The chemical problem at this site on the RiboL-PSP-HEPN domain-containing protein from Bacteroidia was that greasy and charged side chains sat side by side. Leucines, methionines and phenylalanines shared a mostly helical surface with glutamates, lysines and arginines. Covering nonpolar groups is generally favorable, but taking water away from a neighboring charge is costly unless the binder offers it a partner.

Target sequence: MNNDKLKKQLLAEELVLLEKSVTTLQLSVDKCRKILQKKEYTFEDMESFDSLTSKFGRTSDLYTQKVIRTIWMLLHEPFVPFIDLLNKAEKIRLVYSADKLLEIRDLRNQIAHEYIPEAVPGLVPEVIELTTFLFKSIEVSKQFIENRNWLPLAGADL

Starting binder, an 85-residue helical minibinder: SEELNRIRTGLQLALLRVISDMKNADEIKDADKLKAFKADKAKKADAILAAAKKHGLSDDMKDLKAMVDELMKYINKAIKELEAQ

Co-folded model of the target and the binder:
């Protein structure tokens, strides 16, 4: 496909969604960091952990499966599977670290298959830690986009 | 016309979103889930292409339709590989 205007419009839509997801994930991280300090967790604390892990998965997927894929199309690069995509994206400084994004994907997959509620609090420290790297990678990608002036309508807060 | 341009762009974006979703098919490791994913994306793509045809916009969708067809072949191969496990 050779209509870059259409791809840039899609990218702008995906970035709006990504920024909203980043905001809600950051709030959940801040809340859950405090909850982790407790010796015992209430039902509401467990719901907060579930919300955090859900927002982590959503933000991770929106970033790597939507935004990065759309940028790849704008670069006129051929389709590649996910692992190859991340490795190539790192080499051109589109993402911060392919290895960290693969750790994020693996944690997201682990969260999606976690059926034992008592195991969820054990995942939270890693979710919080990897969220730092997820956000760092998102900022690298936003700089990548800005350097190419693909979205000159900079009035929208992402 | 201006209205036809809005319909064209809307249909093109809708199909491009389906294509974007399809590019992540390799992240689905269960054959039954991947079949359901394929069926859902095929249904959405077919509906969008039918709407484009109704408005005389089939040519405007040609390149996007080719991408859908290629990705369907890729997904079919992925399903066969999962079923062989």

Every structure and binding outcome here was computed by a model that predicts complexes and assesses their interfaces; none was measured.

In the starting model, the binder's first helix made nearly all the contacts, running from target Leu6 and Leu10, past Lys66 and Arg69, to Phe82 and Arg105. From the third helix, binder Tyr74 touched target Phe79, a loop residue. Each step was made on the best design so far and compared with it.

The first step, p.Leu13Val + p.Arg17Ala, came out far behind in the prediction. On the first helix, binder Leu13 had rested against target Leu6, Gln9 and Leu10, while binder Arg17 had formed a salt bridge with target Glu13. The variant could not be placed on the target with confidence, so there were no new contacts to read. Valine is shorter than leucine and less suited to a helix, and alanine cannot pair with a carboxylate. Either substitution could have done the damage, and both were discarded.

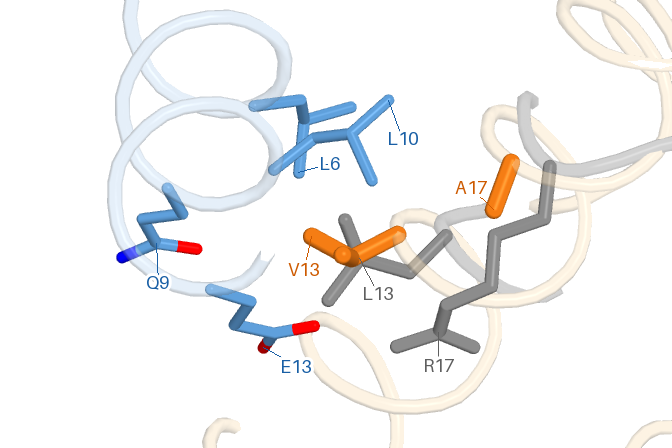
The site of p.Leu13Val + p.Arg17Ala, with old side chains in gray, new ones in orange and target Leu6, Gln9, Leu10 and Glu13 in blue. Each close-up shows one of several predicted models, with close polar atoms joined by dashes; a bond that most other predictions lack is treated as absent in the text.

Next, p.Ser20Arg + p.Leu71Tyr outperformed the starting design in silico. Binder Ser20, on the first helix, had only grazed the target. Arginine reached far enough to form a salt bridge with target Glu14 and lie against Lys66 and Met73, although this brought it near the like charge of Lys66. On the third helix, binder Leu71 had made no consistent contact, whereas tyrosine met target Phe79. Both the ion pair and the aromatic contact plausibly helped, but this step could not separate them. Both substitutions were carried forward.

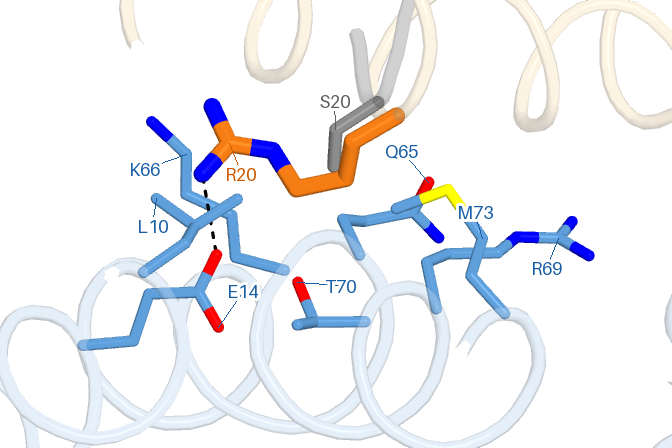
The p.Ser20Arg substitution among target Leu10, Glu14, Gln65, Lys66, Arg69, Thr70 and Met73.

With p.Ala25Phe, the modelled interaction got stronger. Alanine at this first-helix position had no lasting contact with the target, while the phenylalanine ring settled against target Phe79. Elsewhere, binder Tyr74 lost touch with Phe79, and binder Asp26 stopped leaning on target Phe82. Covering the loop's aromatic ring from position 25 was apparently worth more than what was given up, and Phe25 was kept.

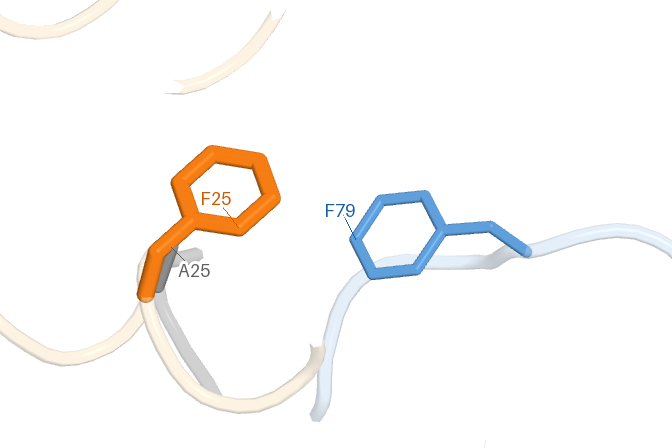
The p.Ala25Phe substitution beside target Phe79.

The p.Glu27Gln substitution left the prediction about level. Binder Glu27, late in the first helix, had lain against target Phe82 and formed a salt bridge with Arg105. Glutamine, similar in shape but neutral, preserved the Phe82 contact without the bridge. That suggested the charge pair added little, as often happens when water competes for both partners. The design retained Glu27.

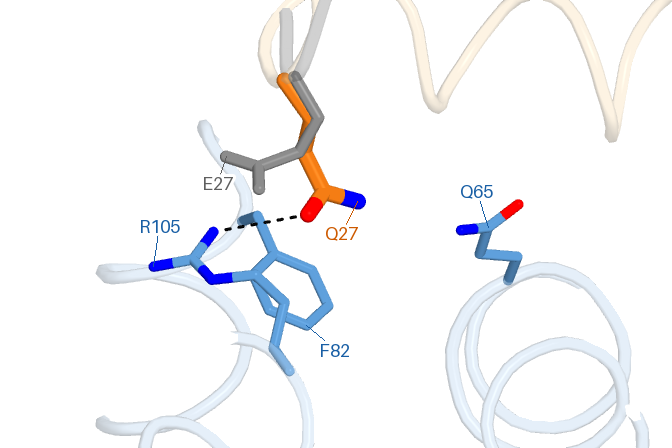
The p.Glu27Gln substitution with target Gln65, Phe82 and Arg105.

Trying p.Leu16Asp + p.Asn24Thr produced a large predicted loss. Binder Leu16 had nestled among target Leu6, Lys7, Leu10 and Met73. Farther along the same helix, binder Asn24 had touched target Gln65 and hydrogen-bonded to its backbone and to Arg69. No reliable bound arrangement emerged for the variant. A carboxylate in a largely nonpolar patch would be expensive to bury, and threonine lacks asparagine's amide, so both substitutions were reasonable suspects. Neither was kept.

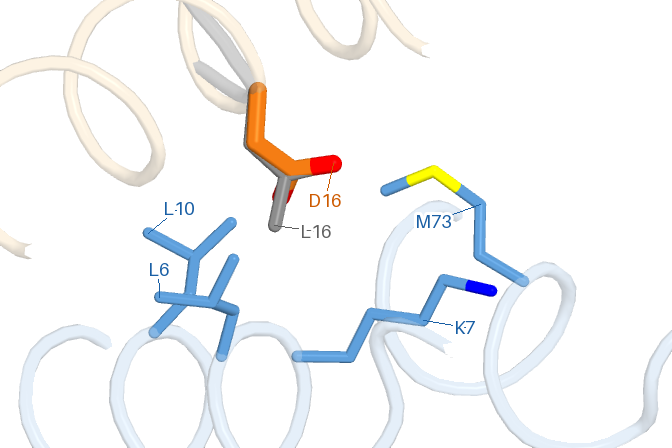
The p.Leu16Asp substitution, with the variant overlaid on the earlier design's pose beside target Leu6, Lys7, Leu10 and Met73.

The p.Lys23Tyr variant came out neither ahead nor behind in the prediction. Binder Lys23, on the first helix, had stretched across target Arg69, Met73 and Phe79, with its backbone hydrogen-bonded to Arg69. Tyrosine touched target Arg69, Trp72, Phe79 and Leu85 and hydrogen-bonded to the backbone of Val80, while binder Tyr74 regained Phe79. In exchange, binder Asn24 lost its bond to the target Gln65 backbone, binder Asp26 lost a salt bridge it had by then formed with target Arg69, and binder Tyr71 left Phe79. The gains and losses seemed to cancel, and the substitution was not adopted.

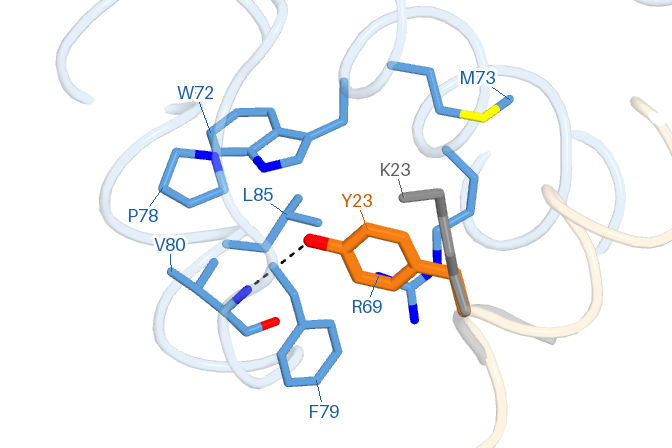
The p.Lys23Tyr substitution among target Arg69, Trp72, Met73, Pro78, Phe79, Val80 and Leu85.

The pair p.Gln12Met + p.Arg20Lys underperformed in silico by a wide margin. On the first helix, binder Gln12 had touched target Leu6, and binder Arg20 had paired with target Glu14. The variant's position on the target was too uncertain for contacts to be assigned. Lysine keeps the positive charge but has less reach than arginine and lacks its flat, hydrogen-bonding guanidinium group, which might have mattered. The methionine could also have been responsible, however, so the cause stayed open. Gln12 and Arg20 remained.

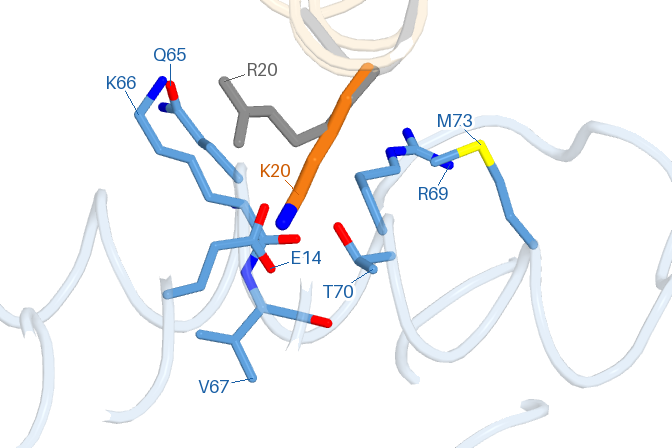
The p.Arg20Lys substitution, with the variant overlaid on the earlier design's pose near target Glu14, Gln65, Lys66, Val67, Arg69, Thr70 and Met73.

With p.Leu16Asn alone, the modelled interaction got much weaker. Leucine's fit among target Leu6, Lys7, Leu10 and Met73 gave way to a complex that could not be predicted with confidence. Asparagine is uncharged, so the earlier aspartate result did not need a charge to explain it. Both replacements were smaller and more polar than leucine, and the simplest inference was that this patch needed a hydrocarbon side chain to cover it. Binder Leu16 stayed.

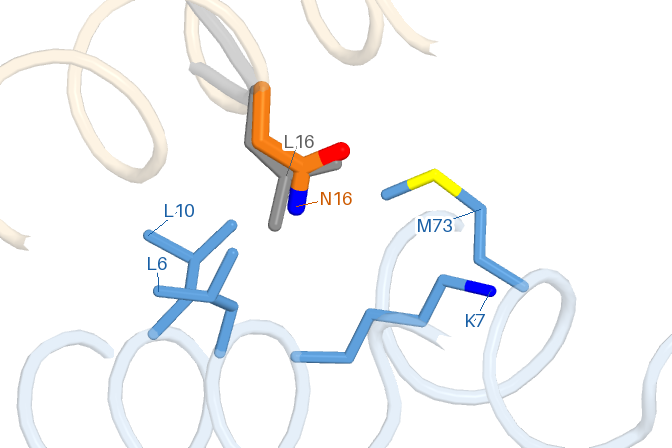
The p.Leu16Asn substitution, with the variant superimposed on the earlier design's pose next to target Leu6, Lys7, Leu10 and Met73.

The p.Lys23Ser substitution brought a predicted gain. Serine still touched target Arg69 and preserved the backbone hydrogen bond to it, but gave up lysine's contacts with target Met73 and Phe79. Binder Tyr74 returned to Phe79, this time without the neighboring losses seen with tyrosine at position 23. A small side chain may have left more room for the binder's aromatic rings, and removing a positive charge beside Arg69 may also have helped. Ser23 joined the best design so far.

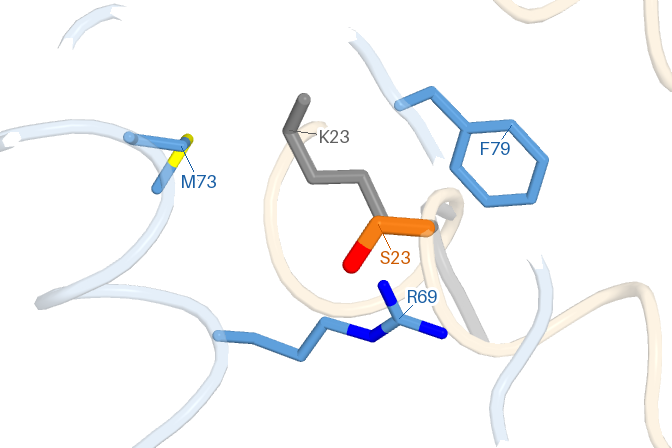
The p.Lys23Ser substitution with target Arg69, Met73 and Phe79.

Reversing a charge with p.Asp32Lys made no appreciable difference in silico. Binder position 32 sat on the second helix, and neither aspartate nor lysine held a contact with the target there, which fitted the flat result. Asp32 was left in place.

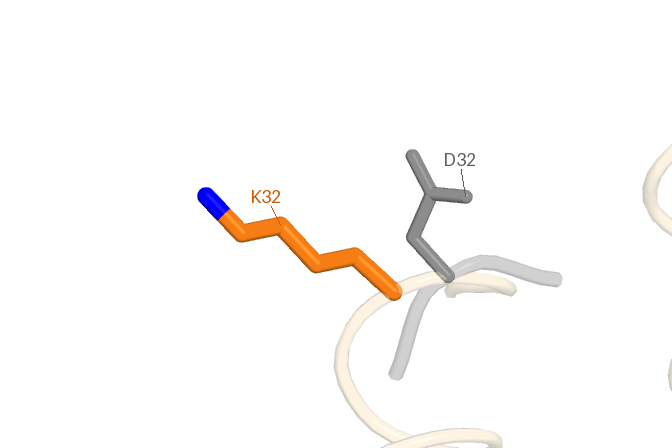
The p.Asp32Lys substitution, with no target residue near enough to be drawn.

For p.Ile19Ala + p.Asp63Glu, the modelled interaction stayed about the same. Binder Ile19, on the first helix, had only brushed target Met73, and alanine made no regular contact. On the third helix, binder Asp63 had touched target Met1; the longer glutamate kept that contact and added hydrogen bonds to the Met1 backbone and to Asn3. Binder Ser23 also gained a hydrogen bond to target Arg69, and binder Met67 reached target Met73. Bonds to a potentially mobile chain end may have been worth little, or the substitutions may have offset each other. Neither was carried forward.

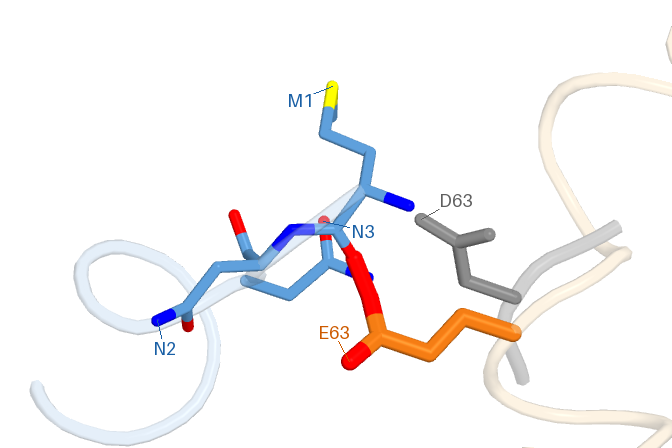
The p.Asp63Glu substitution beside target Met1, Asn2 and Asn3.

The combination p.Asn24Ser + p.Asp63Glu came out behind in the prediction. Binder Ser24 hydrogen-bonded to target Gln65, but lacked asparagine's snug contact with that residue and its bonds to the Gln65 backbone and Arg69. Binder Glu63 again touched target Met1 and bonded to Asn3. Since the glutamate had been tolerated in the previous step, losing the asparagine amide was the likelier cause, although neither substitution was tested alone. Both were dropped.

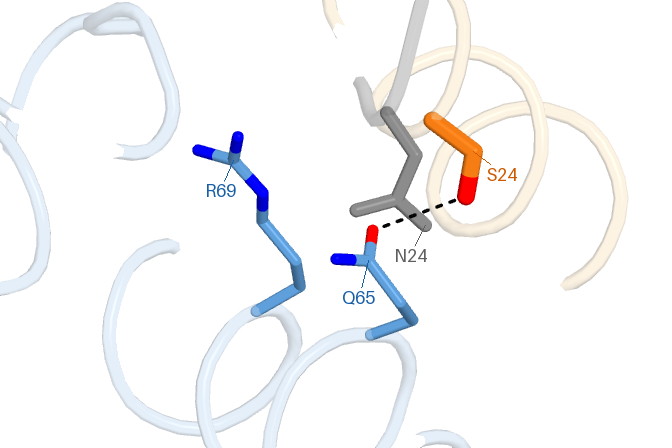
The p.Asn24Ser substitution with target Gln65 and Arg69.

The p.Ser23Pro variant underperformed the best design so far in silico. Serine's contact and backbone bond with target Arg69 disappeared, and proline made no stable contact of its own. Next door, binder Asn24 lost its hold on target Gln65 and Arg69. New contacts from binder Ile19 to target Met73, and from binder Met22 to target Arg69 and Phe79, did not make up the difference. Proline lacks the backbone NH that a helix uses for hydrogen bonding, so it probably distorted this stretch. Ser23 was retained.

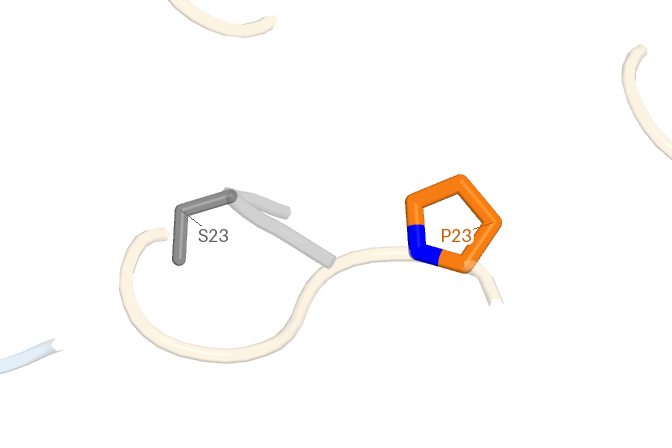
The p.Ser23Pro substitution, with the old binder overlaid on the new pose and no target residue near enough to be drawn.

With p.Asp26Arg came a large predicted loss. Binder Asp26, on the first helix, had formed a salt bridge with target Arg69, fitted against Phe79, Pro81 and Phe82, and hydrogen-bonded to the Phe82 backbone. Arginine kept only the Pro81 contact, and binder Ser23 lost its backbone bond to target Arg69. Binder Glu27 picked up a bond to the target Phe82 backbone and binder Asn24 leaned on Arg69, without rescuing the result. A short carboxylate apparently suited the space between a positive side chain and the loop backbone, whereas arginine brought bulk and a like charge. Asp26 stayed.

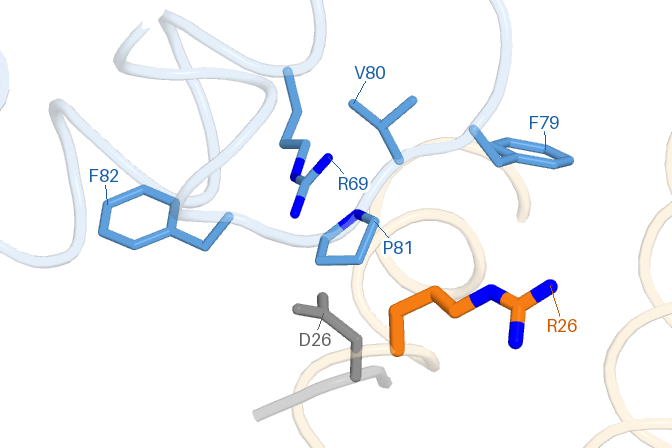
The p.Asp26Arg substitution among target Arg69, Phe79, Val80, Pro81 and Phe82.

After p.Arg20Thr, the modelled interaction got weaker. Binder Arg20 had paired with target Glu14 and lain along Lys66, whereas threonine only skimmed those residues and their neighbors. Because binder Tyr71 was still present, this step showed that arginine made its own predicted contribution. Its reach to Glu14 seemed to outweigh any repulsion from Lys66, and Arg20 was kept.

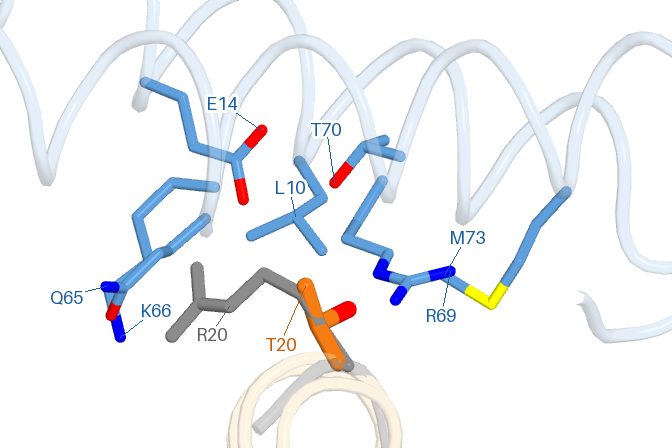
The p.Arg20Thr substitution among target Leu10, Glu14, Gln65, Lys66, Arg69, Thr70 and Met73.

The best design overall carried p.Ser20Arg + p.Lys23Ser + p.Ala25Phe + p.Leu71Tyr. It came out far ahead of the start in the prediction, and its interface was modelled with confidence.

Final sequence: SEELNRIRTGLQLALLRVIRDMSNFDEIKDADKLKAFKADKAKKADAILAAAKKHGLSDDMKDLKAMVDEYMKYINKAIKELEAQ

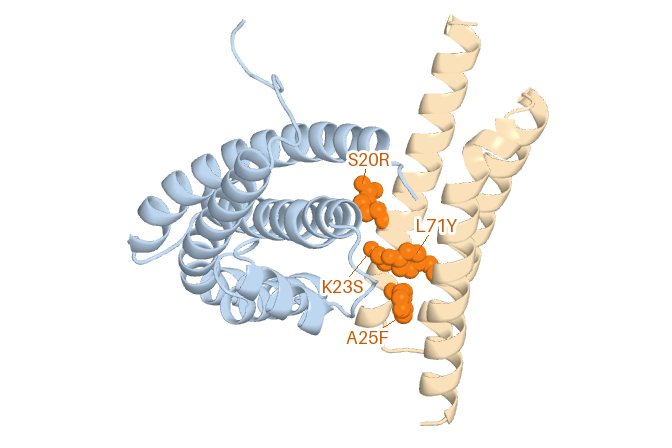
The whole final complex, with the target in pale blue, the binder in pale orange and side chains that differ from the start as orange spheres.

For this target, the predictions favored a helix that matched the surface patch by patch. Binder position 16 needed a hydrophobic side chain such as leucine against target Leu6, Leu10 and Met73. Position 20 did best with arginine reaching target Glu14, and position 26 with aspartate engaging target Arg69 and the Phe82 backbone. Binder Leu13 and Arg17 were worth preserving as a pair, and Asn24 probably mattered for its bonds to target Gln65 and Arg69. Around target Phe79, the favored arrangement was a small serine at binder position 23 and an aromatic ring at 25, accompanied by Tyr71 and Tyr74, whose separate contributions were untested.

The predictions argued against small polar residues at binder position 16, short side chains at 20, proline at 23 and arginine at 26, and gave no assurance that lysine could stand in for Arg20. Neutralizing binder Glu27, reversing the charge at 32, or trimming Ile19 while adding hydrogen bonds from position 63 was tolerated but brought no predicted gain.